Biochemist: The target is S-adenosylmethionine decarboxylase from Deinococcaceae, and the binder is a small helical protein.
Target sequence: MTGFADYGLAEGGRWVAEIYGCDFATIENLEVVKEAMTTAVVELGSDPATIHSVFHKFEPQGLSGSVMSPVALVTIHTWPEDNASATLDLYFYRSNVNPEAVIRKLTAAFGAQDTDHYHLWRGARRERNADGTLKELPHGGQDK
Starting binder sequence: GEEYAERLREIVEKLFNIETQEEYEEALEELFAFIKEIEDESDEMILLILELLTIIGAYRAGRAGGISEEEAEAYYEEAMDVVDELYEASQ

Predicted complex (target, then binder):
């Protein structure tokens, strides 16, 4: 009889961004990236005391990492050698957040010159199939 | 080795059988304590850990959005496939 409402969650979503022309020194600095992503996870509704992270620096360059709480996850992969680019993947499952504002602030912190993005809302805001699953967005992820 | 793979399976099992937010917070703490034990292993193992976190996050976001039981089972199977890959990579 346990419902999902016990988690305090009403709906969830995913935001995917690919960013380019970032500030090379910034996206190569693990502590700067970790701090920016942790701020994003807080702004997605997380209690700071519940935030965990894991980051990994590759040789000769590039990093990957995740910052996770009970209500949000942000993952980054960087390719400094490829036009100082990165991918960002945001999952959140609280209804009272503004994920677009969070991702824009995060990508600005990395100095992104160009951003491609799309999002998938999971829950009441999206059309659903008869089985309750969300209808898939067209390739490219543009919302209506 | 095998012992740490079994610990990871148990943690992931908990993450897919959560009834309360407190239980989820505790299971996440266990998961990240485990990750700290192995974070220096190899590029491949760390990338598999990040993939596992993505599957767990996707599952949680899906549960918030009302996924079917069939979809929830698919996430569980994906997570356990990654756990198996971690075991293979650790050998």
């Amino acid at each position: 009889m346990t419902g999902f409402a016990d988690y305090g969650l009403a709906e969830g979503g995913r935001w995917v961004a690919e960013i380019y022309g970032c500030d090379f020194a910034t996206i190569e600095n693990l502590e700067v990236v970790k701090e920016a992503m942790t701020t994003a996870v807080v702004e997605l509704g997380s209690d700071p005391a519940t935030i965990h992270s894991v980051f990994h620096k590759f040789e000769p360059q590039g990093l990957s990492g995740s910052v996770m709480s009970p209500v949000a996850l942000v993952t980054i992969h960087t390719w400094p050698e490829d036009n100082a680019s990165a991918t960002l993947d945001l999952y959140f499952y609280r209804s009272n957040v503004n994920p677009e504002a969070v991702i824009r602030k995060l990508t600005a912190a990395f100095g992104a010159q160009d951003t491609d993005h799309y999002h998938l809302w999971r829950g009441a805001r999206r059309e659903r199939n008869a089985d309750g699953t969300l209808k898939e967005l067209p390739h490219g992820g543009q919302d209506k | 080795g095998e012992e740490y793979a079994e610990r990871l399976r148990e943690i992931v099992e908990k993450l897919f059988n959560i009834e309360t937010q407190e239980e989820y917070e505790e299971a996440l703490e266990e998961l990240f304590a485990f990750i700290k034990e192995i974070e220096d292993e190899s590029d491949e193992m760390i990338l598999l850990i990040l993939e596992l976190l993505t599957i767990i996050g996707a599952y949680r976001a899906g549960r918030a959005g009302g996924i079917s039981e069939e979809e929830a089972e698919a996430y569980y199977e994906e997570a356990m496939d990654v756990v198996d890959e971690l075991y293979e990579a650790s050998q």
All the structures and binding effects discussed here are computed predictions, not measurements. The first mutation is I46F, in the binder's third helix, where Ile46 packs against target His56. What does it do?

Structural biologist: The modelled interaction gets stronger, so I46F joins the parent sequence. Phe46 still packs on target His56 and now also reaches Val54, Phe55 and Ser64. A likely reason is size: the larger aromatic ring covers more of this mostly nonpolar patch than isoleucine does.

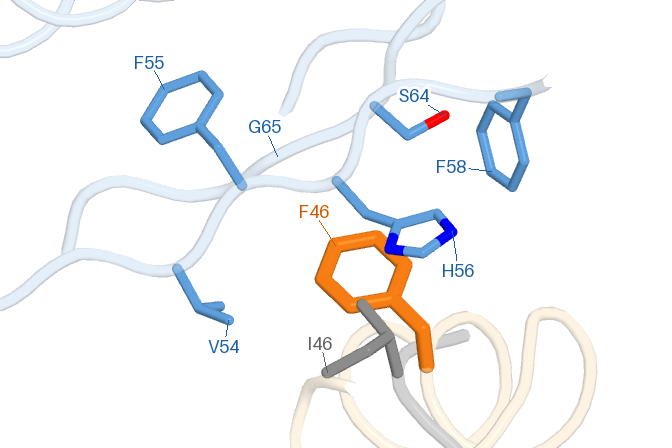
I46F with target residues Val54, Phe55, His56, Phe58, Ser64 and Gly65; old side chain gray, new one orange, target residues blue. Here and below, any dashes link polar atoms that lie close in one sampled model; the text goes by what most predictions agree on, which may be fewer bonds.

Biochemist: Next is the double mutant F32H + L53V. Phe32, in helix 2, packs on target His52, Ser53, Val54 and Met68, while Leu53, in helix 3, packs on Met68.

Structural biologist: This mutant is much less likely to bind, by the model, and the parent sequence stays. His32 hydrogen-bonds to target His52 and to the backbone of Ser53, but its packing on Val54 and Met68 is gone. Val53 keeps Met68 and adds Leu73. The new hydrogen bonds probably don't repay the lost nonpolar contact, though the two mutations were not separated.

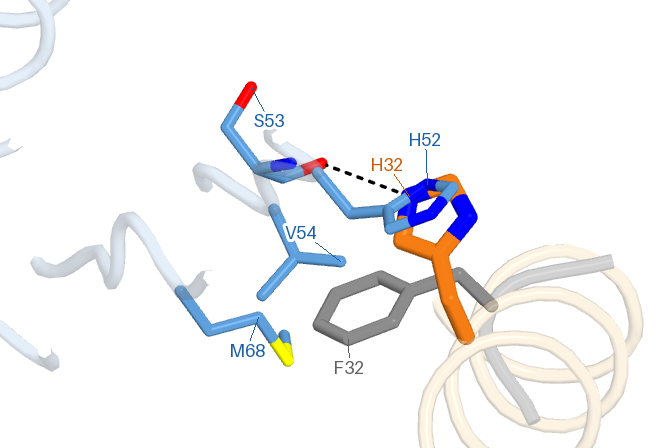
F32H beside target residues His52, Ser53, Val54 and Met68.

Biochemist: What about E39W + Y75M? Glu39 lies in the loop between helices 2 and 3 and packs on target Val54; Tyr75, in helix 4, hydrogen-bonds to target Arg122.

Structural biologist: The pair is predicted to be harmless, with no real gain, so neither mutation is kept. Trp39 packs on target His56 instead of Val54, and Met75, which cannot hydrogen-bond through its side chain as tyrosine does, has no steady contact. Small gains and losses elsewhere may balance out.

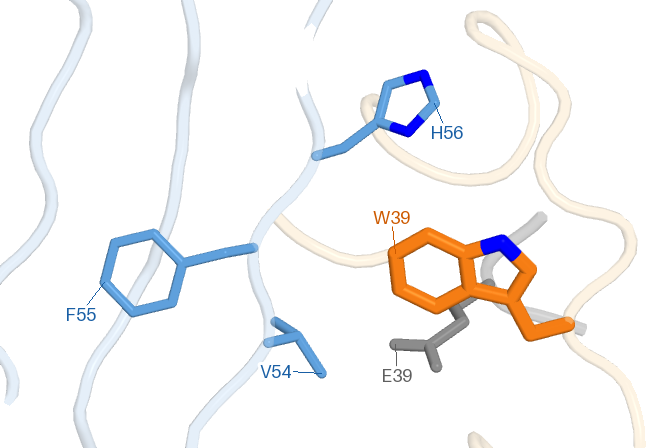
E39W near target residues Val54, Phe55 and His56.

Biochemist: A64I enlarges a small side chain near the end of helix 3. In the parent sequence, Ala64 only just meets target Gly12.

Structural biologist: Binding is predicted to be about the same, and Ala64 stays. Ile64 does pack on target Tyr93, but that extra nonpolar contact seems to add little overall.

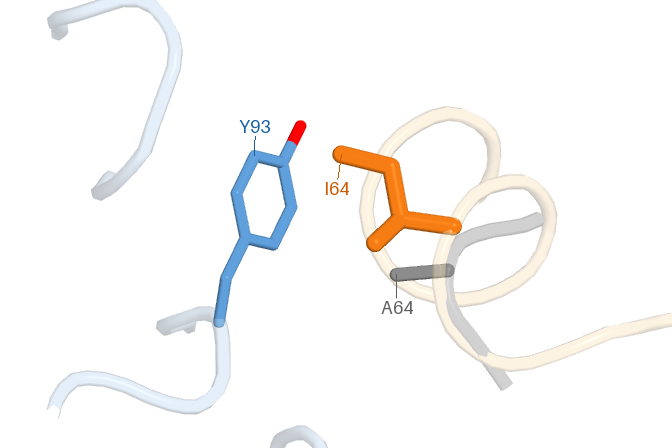
A64I near target Tyr93, with the old binder laid onto the new pose.

Biochemist: Then E19Q, in the loop before helix 2. It removes a negative charge while keeping a side chain of similar size.

Structural biologist: The model sees no meaningful change, and the parent sequence is retained. Neither Glu19 nor Gln19 holds a steady contact with the target, so the charge probably has little to act on here.

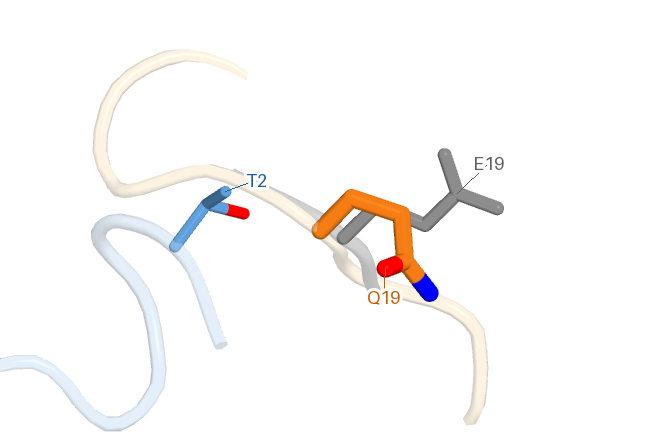
E19Q, shown with target residue Thr2.

Biochemist: S68E does the reverse, adding a negative charge in the loop between helices 3 and 4. Ser68 has only a marginal contact with target Arg128.

Structural biologist: This one is predicted to be harmless but no improvement, and Ser68 remains. Glu68 finds no steady partner. The neighbouring binder residue Glu71 gains a salt bridge with target Arg122, yet the prediction hardly moves; the contacts don't say why.

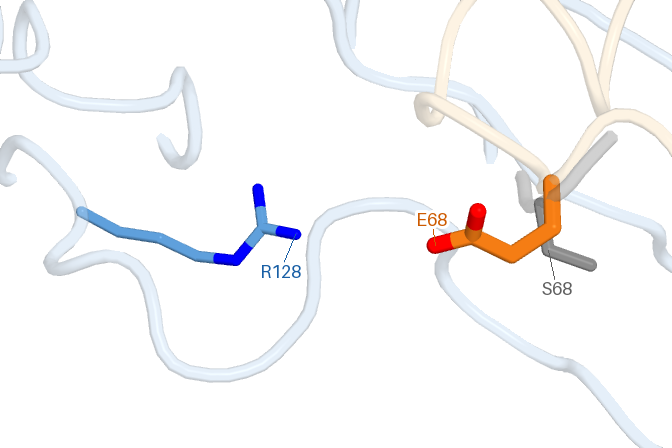
S68E, shown with target residue Arg128.

Biochemist: Now L50S + L53D, both in helix 3. Leu50 packs on target Ser64 and Gly65, and Leu53 on Met68.

Structural biologist: The modelled interaction becomes far weaker, and both leucines stay. The model can no longer place this mutant reliably on the target, so new contacts can't be read. A plausible cause is that a small polar serine and a charged aspartate replace two nonpolar side chains in the interface. Which does more damage is unknown.

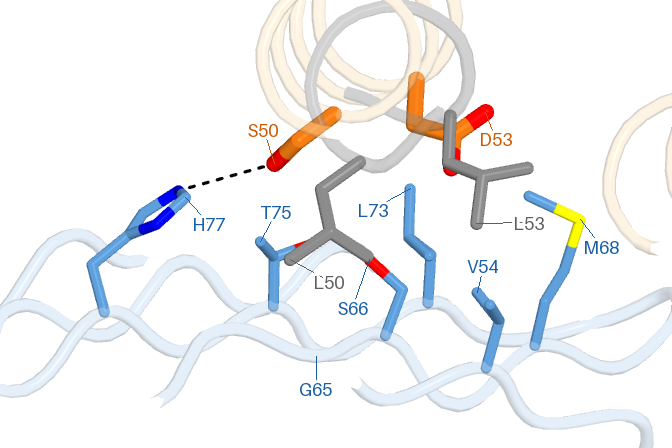
L50S + L53D with target residues Val54, Gly65, Ser66, Met68, Leu73, Thr75 and His77.

Biochemist: E70D, in helix 4, shortens an acidic side chain but keeps its charge. How does that fare?

Structural biologist: No appreciable effect is predicted, so Glu70 is kept. Neither the glutamate nor the aspartate makes steady contact with the target, which fits the flat result.

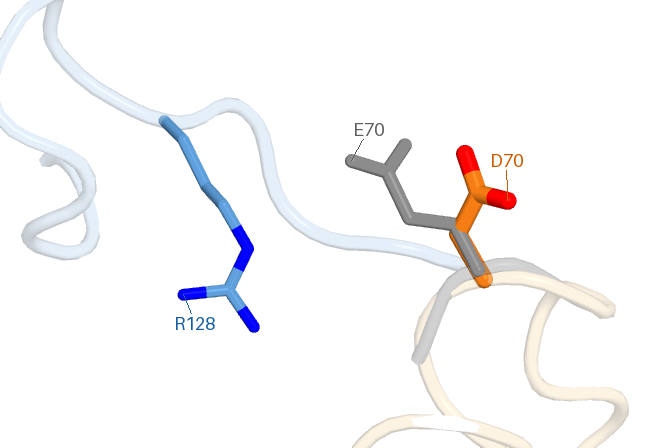
E70D, shown with target residue Arg128.

Biochemist: The same position changes more drastically in T20K + E70W. Thr20 is in the loop before helix 2.

Structural biologist: Again the mutant is about as likely to bind as the parent sequence, by the model, and it is not carried forward. Lys20 and Trp70 are both without steady target contacts, as were the residues they replace. Even a large aromatic side chain seems to matter little if it finds nothing to pack against.

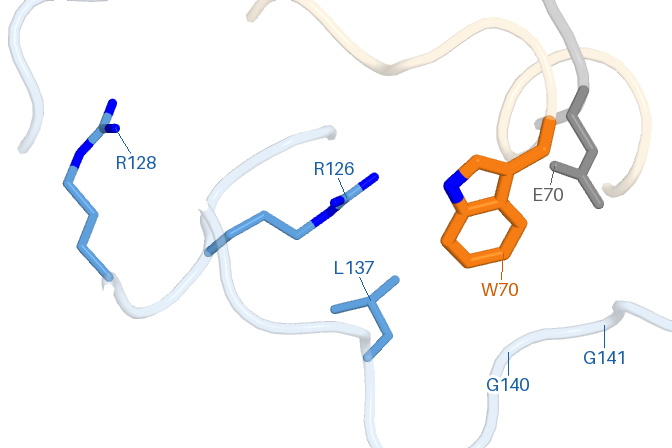
E70W with target residues Arg126, Arg128, Leu137, Gly140 and Gly141.

Biochemist: L47I is subtler: same size, different branching. Leu47, in helix 3, packs on target Phe58.

Structural biologist: It is predicted to be harmless, and leucine stays. Ile47 packs on the same target phenylalanine, so either nonpolar side chain appears to serve.

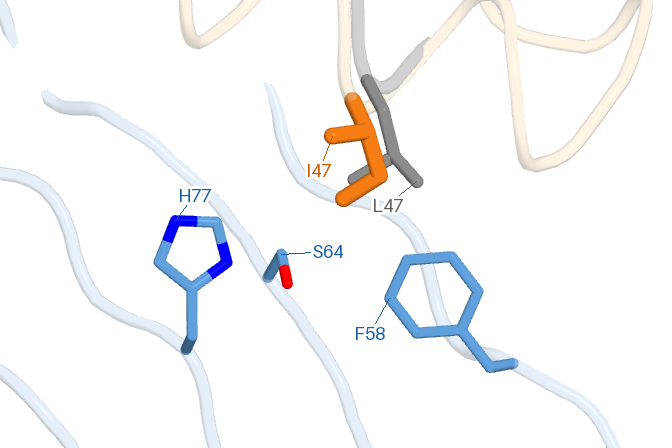
L47I with target residues Phe58, Ser64 and His77.

Biochemist: E25Y + F46Y returns to position 46. Phe46 packs on target Val54, Phe55, His56 and Ser64; Glu25, in helix 2, packs on Thr50 and Pro70.

Structural biologist: The modelled interaction gets weaker, so the parent sequence keeps Glu25 and Phe46. Tyr25 retains both of its predecessor's contacts. Tyr46 retains Val54 and His56 but loses Phe55 and Ser64. The added hydroxyl may suit this mostly nonpolar patch less well, but the mutations came together, so the blame can't be assigned firmly.

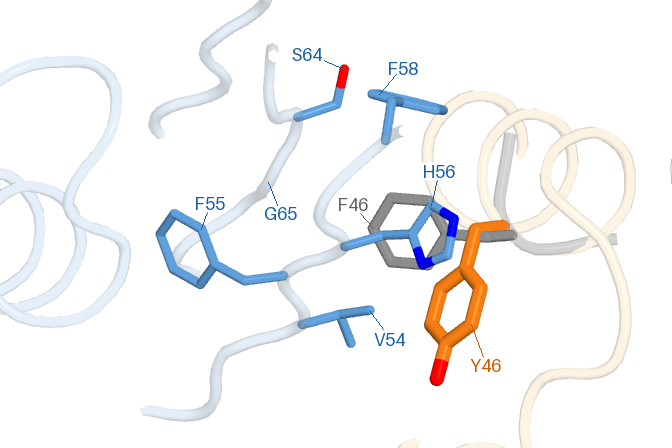
F46Y with target residues Val54, Phe55, His56, Phe58, Ser64 and Gly65.

Biochemist: Position 32 also comes back, in E19L + F32N. Phe32 still packs on target His52, Ser53, Val54 and Met68, and Glu19 still has no steady contact.

Structural biologist: The pair is predicted to be very harmful and is dropped. Leu19 touches nothing steadily. Asn32 hydrogen-bonds to target His52 and packs on it, but loses Ser53, Val54 and Met68. Binder residues Leu28 and Ile56 also lose Met68. As with His32, a smaller polar side chain probably gives up too much nonpolar contact, although E19L was present too.

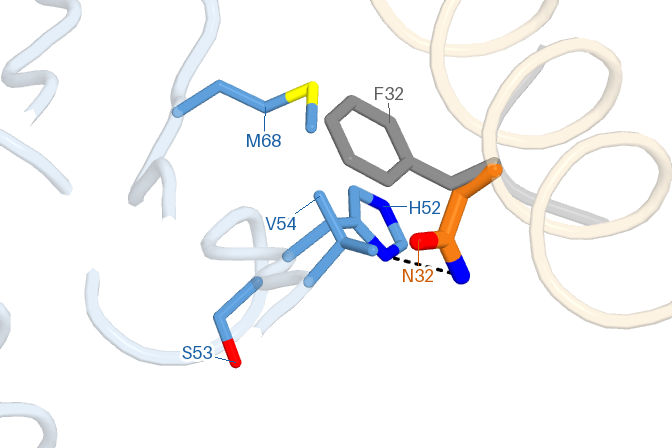
F32N with target residues His52, Ser53, Val54 and Met68.

Biochemist: G57M + R60F changes two helix 3 positions. Gly57 lightly touches target Met68, Leu73, Tyr91 and Tyr93; Arg60 packs on Tyr93.

Structural biologist: This mutant is more likely to bind, by the model, and both mutations enter the parent sequence. Met57 packs on target Met68, Val71, Ala72, Leu73, Tyr91 and Tyr93. Phe60 keeps Tyr93 and adds Phe4. More nonpolar surface against a nonpolar, aromatic region is the likely benefit, but the two contributions can't be told apart.

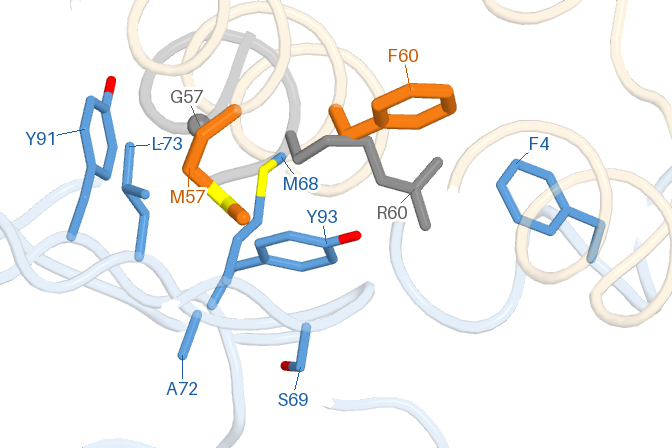
G57M + R60F with target residues Phe4, Met68, Ser69, Ala72, Leu73, Tyr91 and Tyr93.

Biochemist: With Met57 and Phe60 in place, consider A61I + G65F, also in helix 3. Ala61 packs on target Tyr91 and Tyr93, and Gly65 only brushes Gly8.

Structural biologist: The prediction stays about level, so neither is adopted. Ile61 adds contacts with target Phe92 and Arg122, while Phe65 packs on Ala10, Glu11, Gly12, Arg122 and Gly123. Why so much new contact brings no clear gain isn't evident from the contacts.

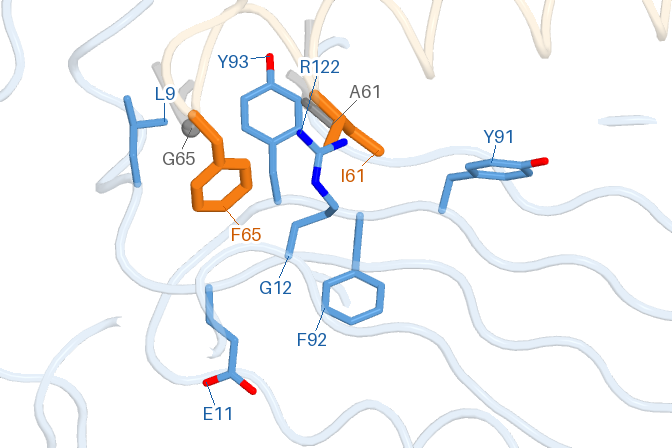
A61I + G65F with target residues Leu9, Glu11, Gly12, Tyr91, Phe92, Tyr93 and Arg122.

Biochemist: A64N puts a polar side chain where Ala64 packs on target Tyr93 and makes a backbone-to-backbone hydrogen bond with Gly8.

Structural biologist: It is predicted to be harmless, and alanine stays. Asn64 keeps Tyr93, packs on target Tyr7 and hydrogen-bonds to the backbone of Tyr7, but the bond with Gly8 is no longer seen. One hydrogen bond may simply be traded for another.

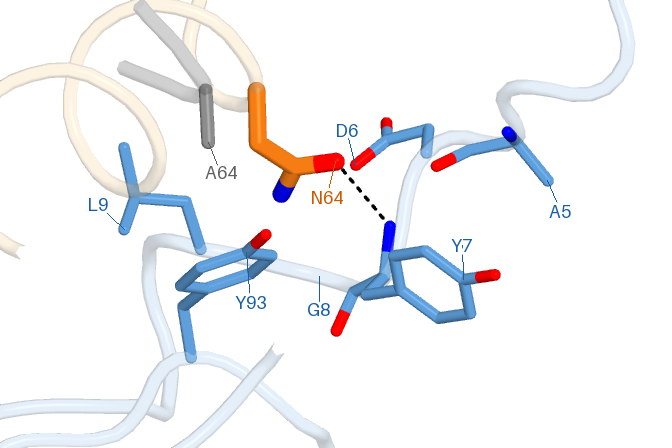
A64N with target residues Ala5, Asp6, Tyr7, Gly8, Leu9 and Tyr93.

Biochemist: E2G + E29D pairs a helix 1 residue that has no steady target contact with Glu29 in helix 2, which packs on target His52.

Structural biologist: Little changes in the modelled interaction, and the parent sequence stands. Gly2 is as uninvolved as Glu2. Asp29 still packs on target His52 and gains a hydrogen bond to it, apparently without much net benefit.

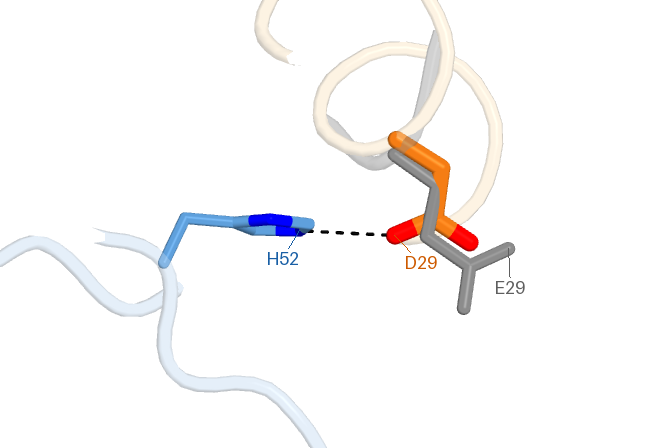
E29D beside target residue His52.

Biochemist: T54E + G65F tests Phe65 with a different partner. Thr54, in helix 3, sits lightly against target Arg14 and Leu73.

Structural biologist: This mutant is predicted to bind about as well as its parent, so Thr54 and Gly65 remain. Glu54 forms a salt bridge with target Arg14 and a hydrogen bond to Tyr91, but its negative charge lies near that of Asp89. That repulsion may offset some of the attraction. Phe65 again gathers many contacts without a visible gain.

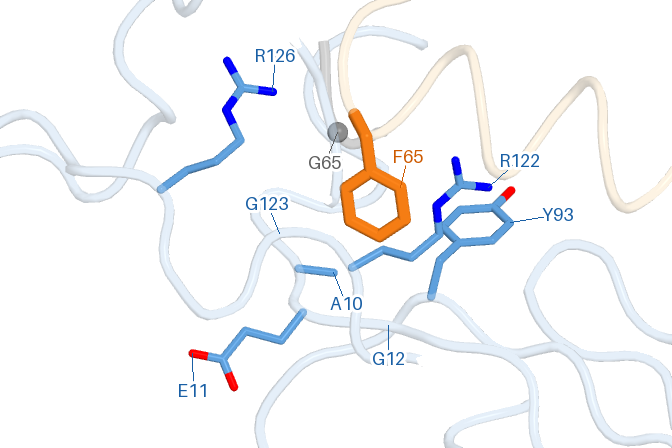
G65F with target residues Ala10, Glu11, Gly12, Tyr93, Arg122, Gly123 and Arg126.

Biochemist: Which sequence ranks best overall, then?

Structural biologist: The parent sequence as it now stands, carrying I46F, G57M and R60F. It is predicted to bind better than the starting design.
Best binder sequence: GEEYAERLREIVEKLFNIETQEEYEEALEELFAFIKEIEDESDEMFLLILELLTIIMAYFAGRAGGISEEEAEAYYEEAMDVVDELYEASQ

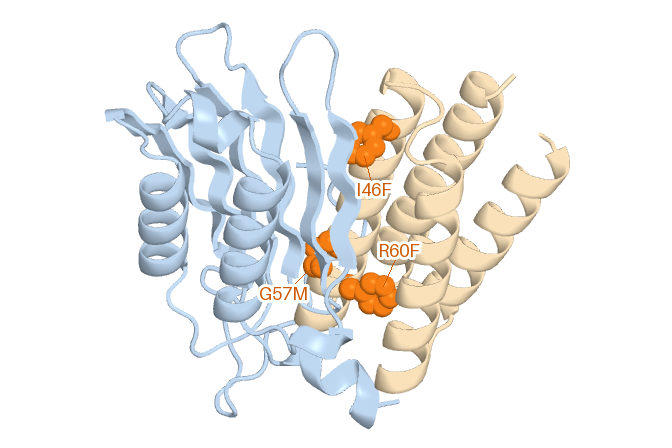
The whole complex, target pale blue and binder pale orange, with side chains that differ from the start as orange spheres.

Biochemist: What, then, does this target want from a binder?

Structural biologist: The predictions favor a nonpolar face built from helices 2 and 3. At position 46, phenylalanine suits target Val54, Phe55, His56 and Ser64 better than isoleucine, and probably better than tyrosine. Position 32 appears to need phenylalanine against Val54 and Met68: histidine and asparagine both accompany large losses, though always with a second mutation. Keep leucine at 50 and 53, and avoid putting serine and aspartate there together. Position 47 accepts leucine or isoleucine against Phe58.

Biochemist: And the other end of helix 3?

Structural biologist: Methionine at 57 and phenylalanine at 60 are favored as a pair, facing target Phe4, Met68, Leu73, Tyr91 and Tyr93. Position 64 tolerates alanine, isoleucine or asparagine. Positions 19 and 70 have no steady contact and leave little to gain from the changes tried. The main thing to avoid is trading buried nonpolar contact for a polar group, even one that finds a hydrogen bond. Extra contacts alone are no guarantee either, as Phe65 shows.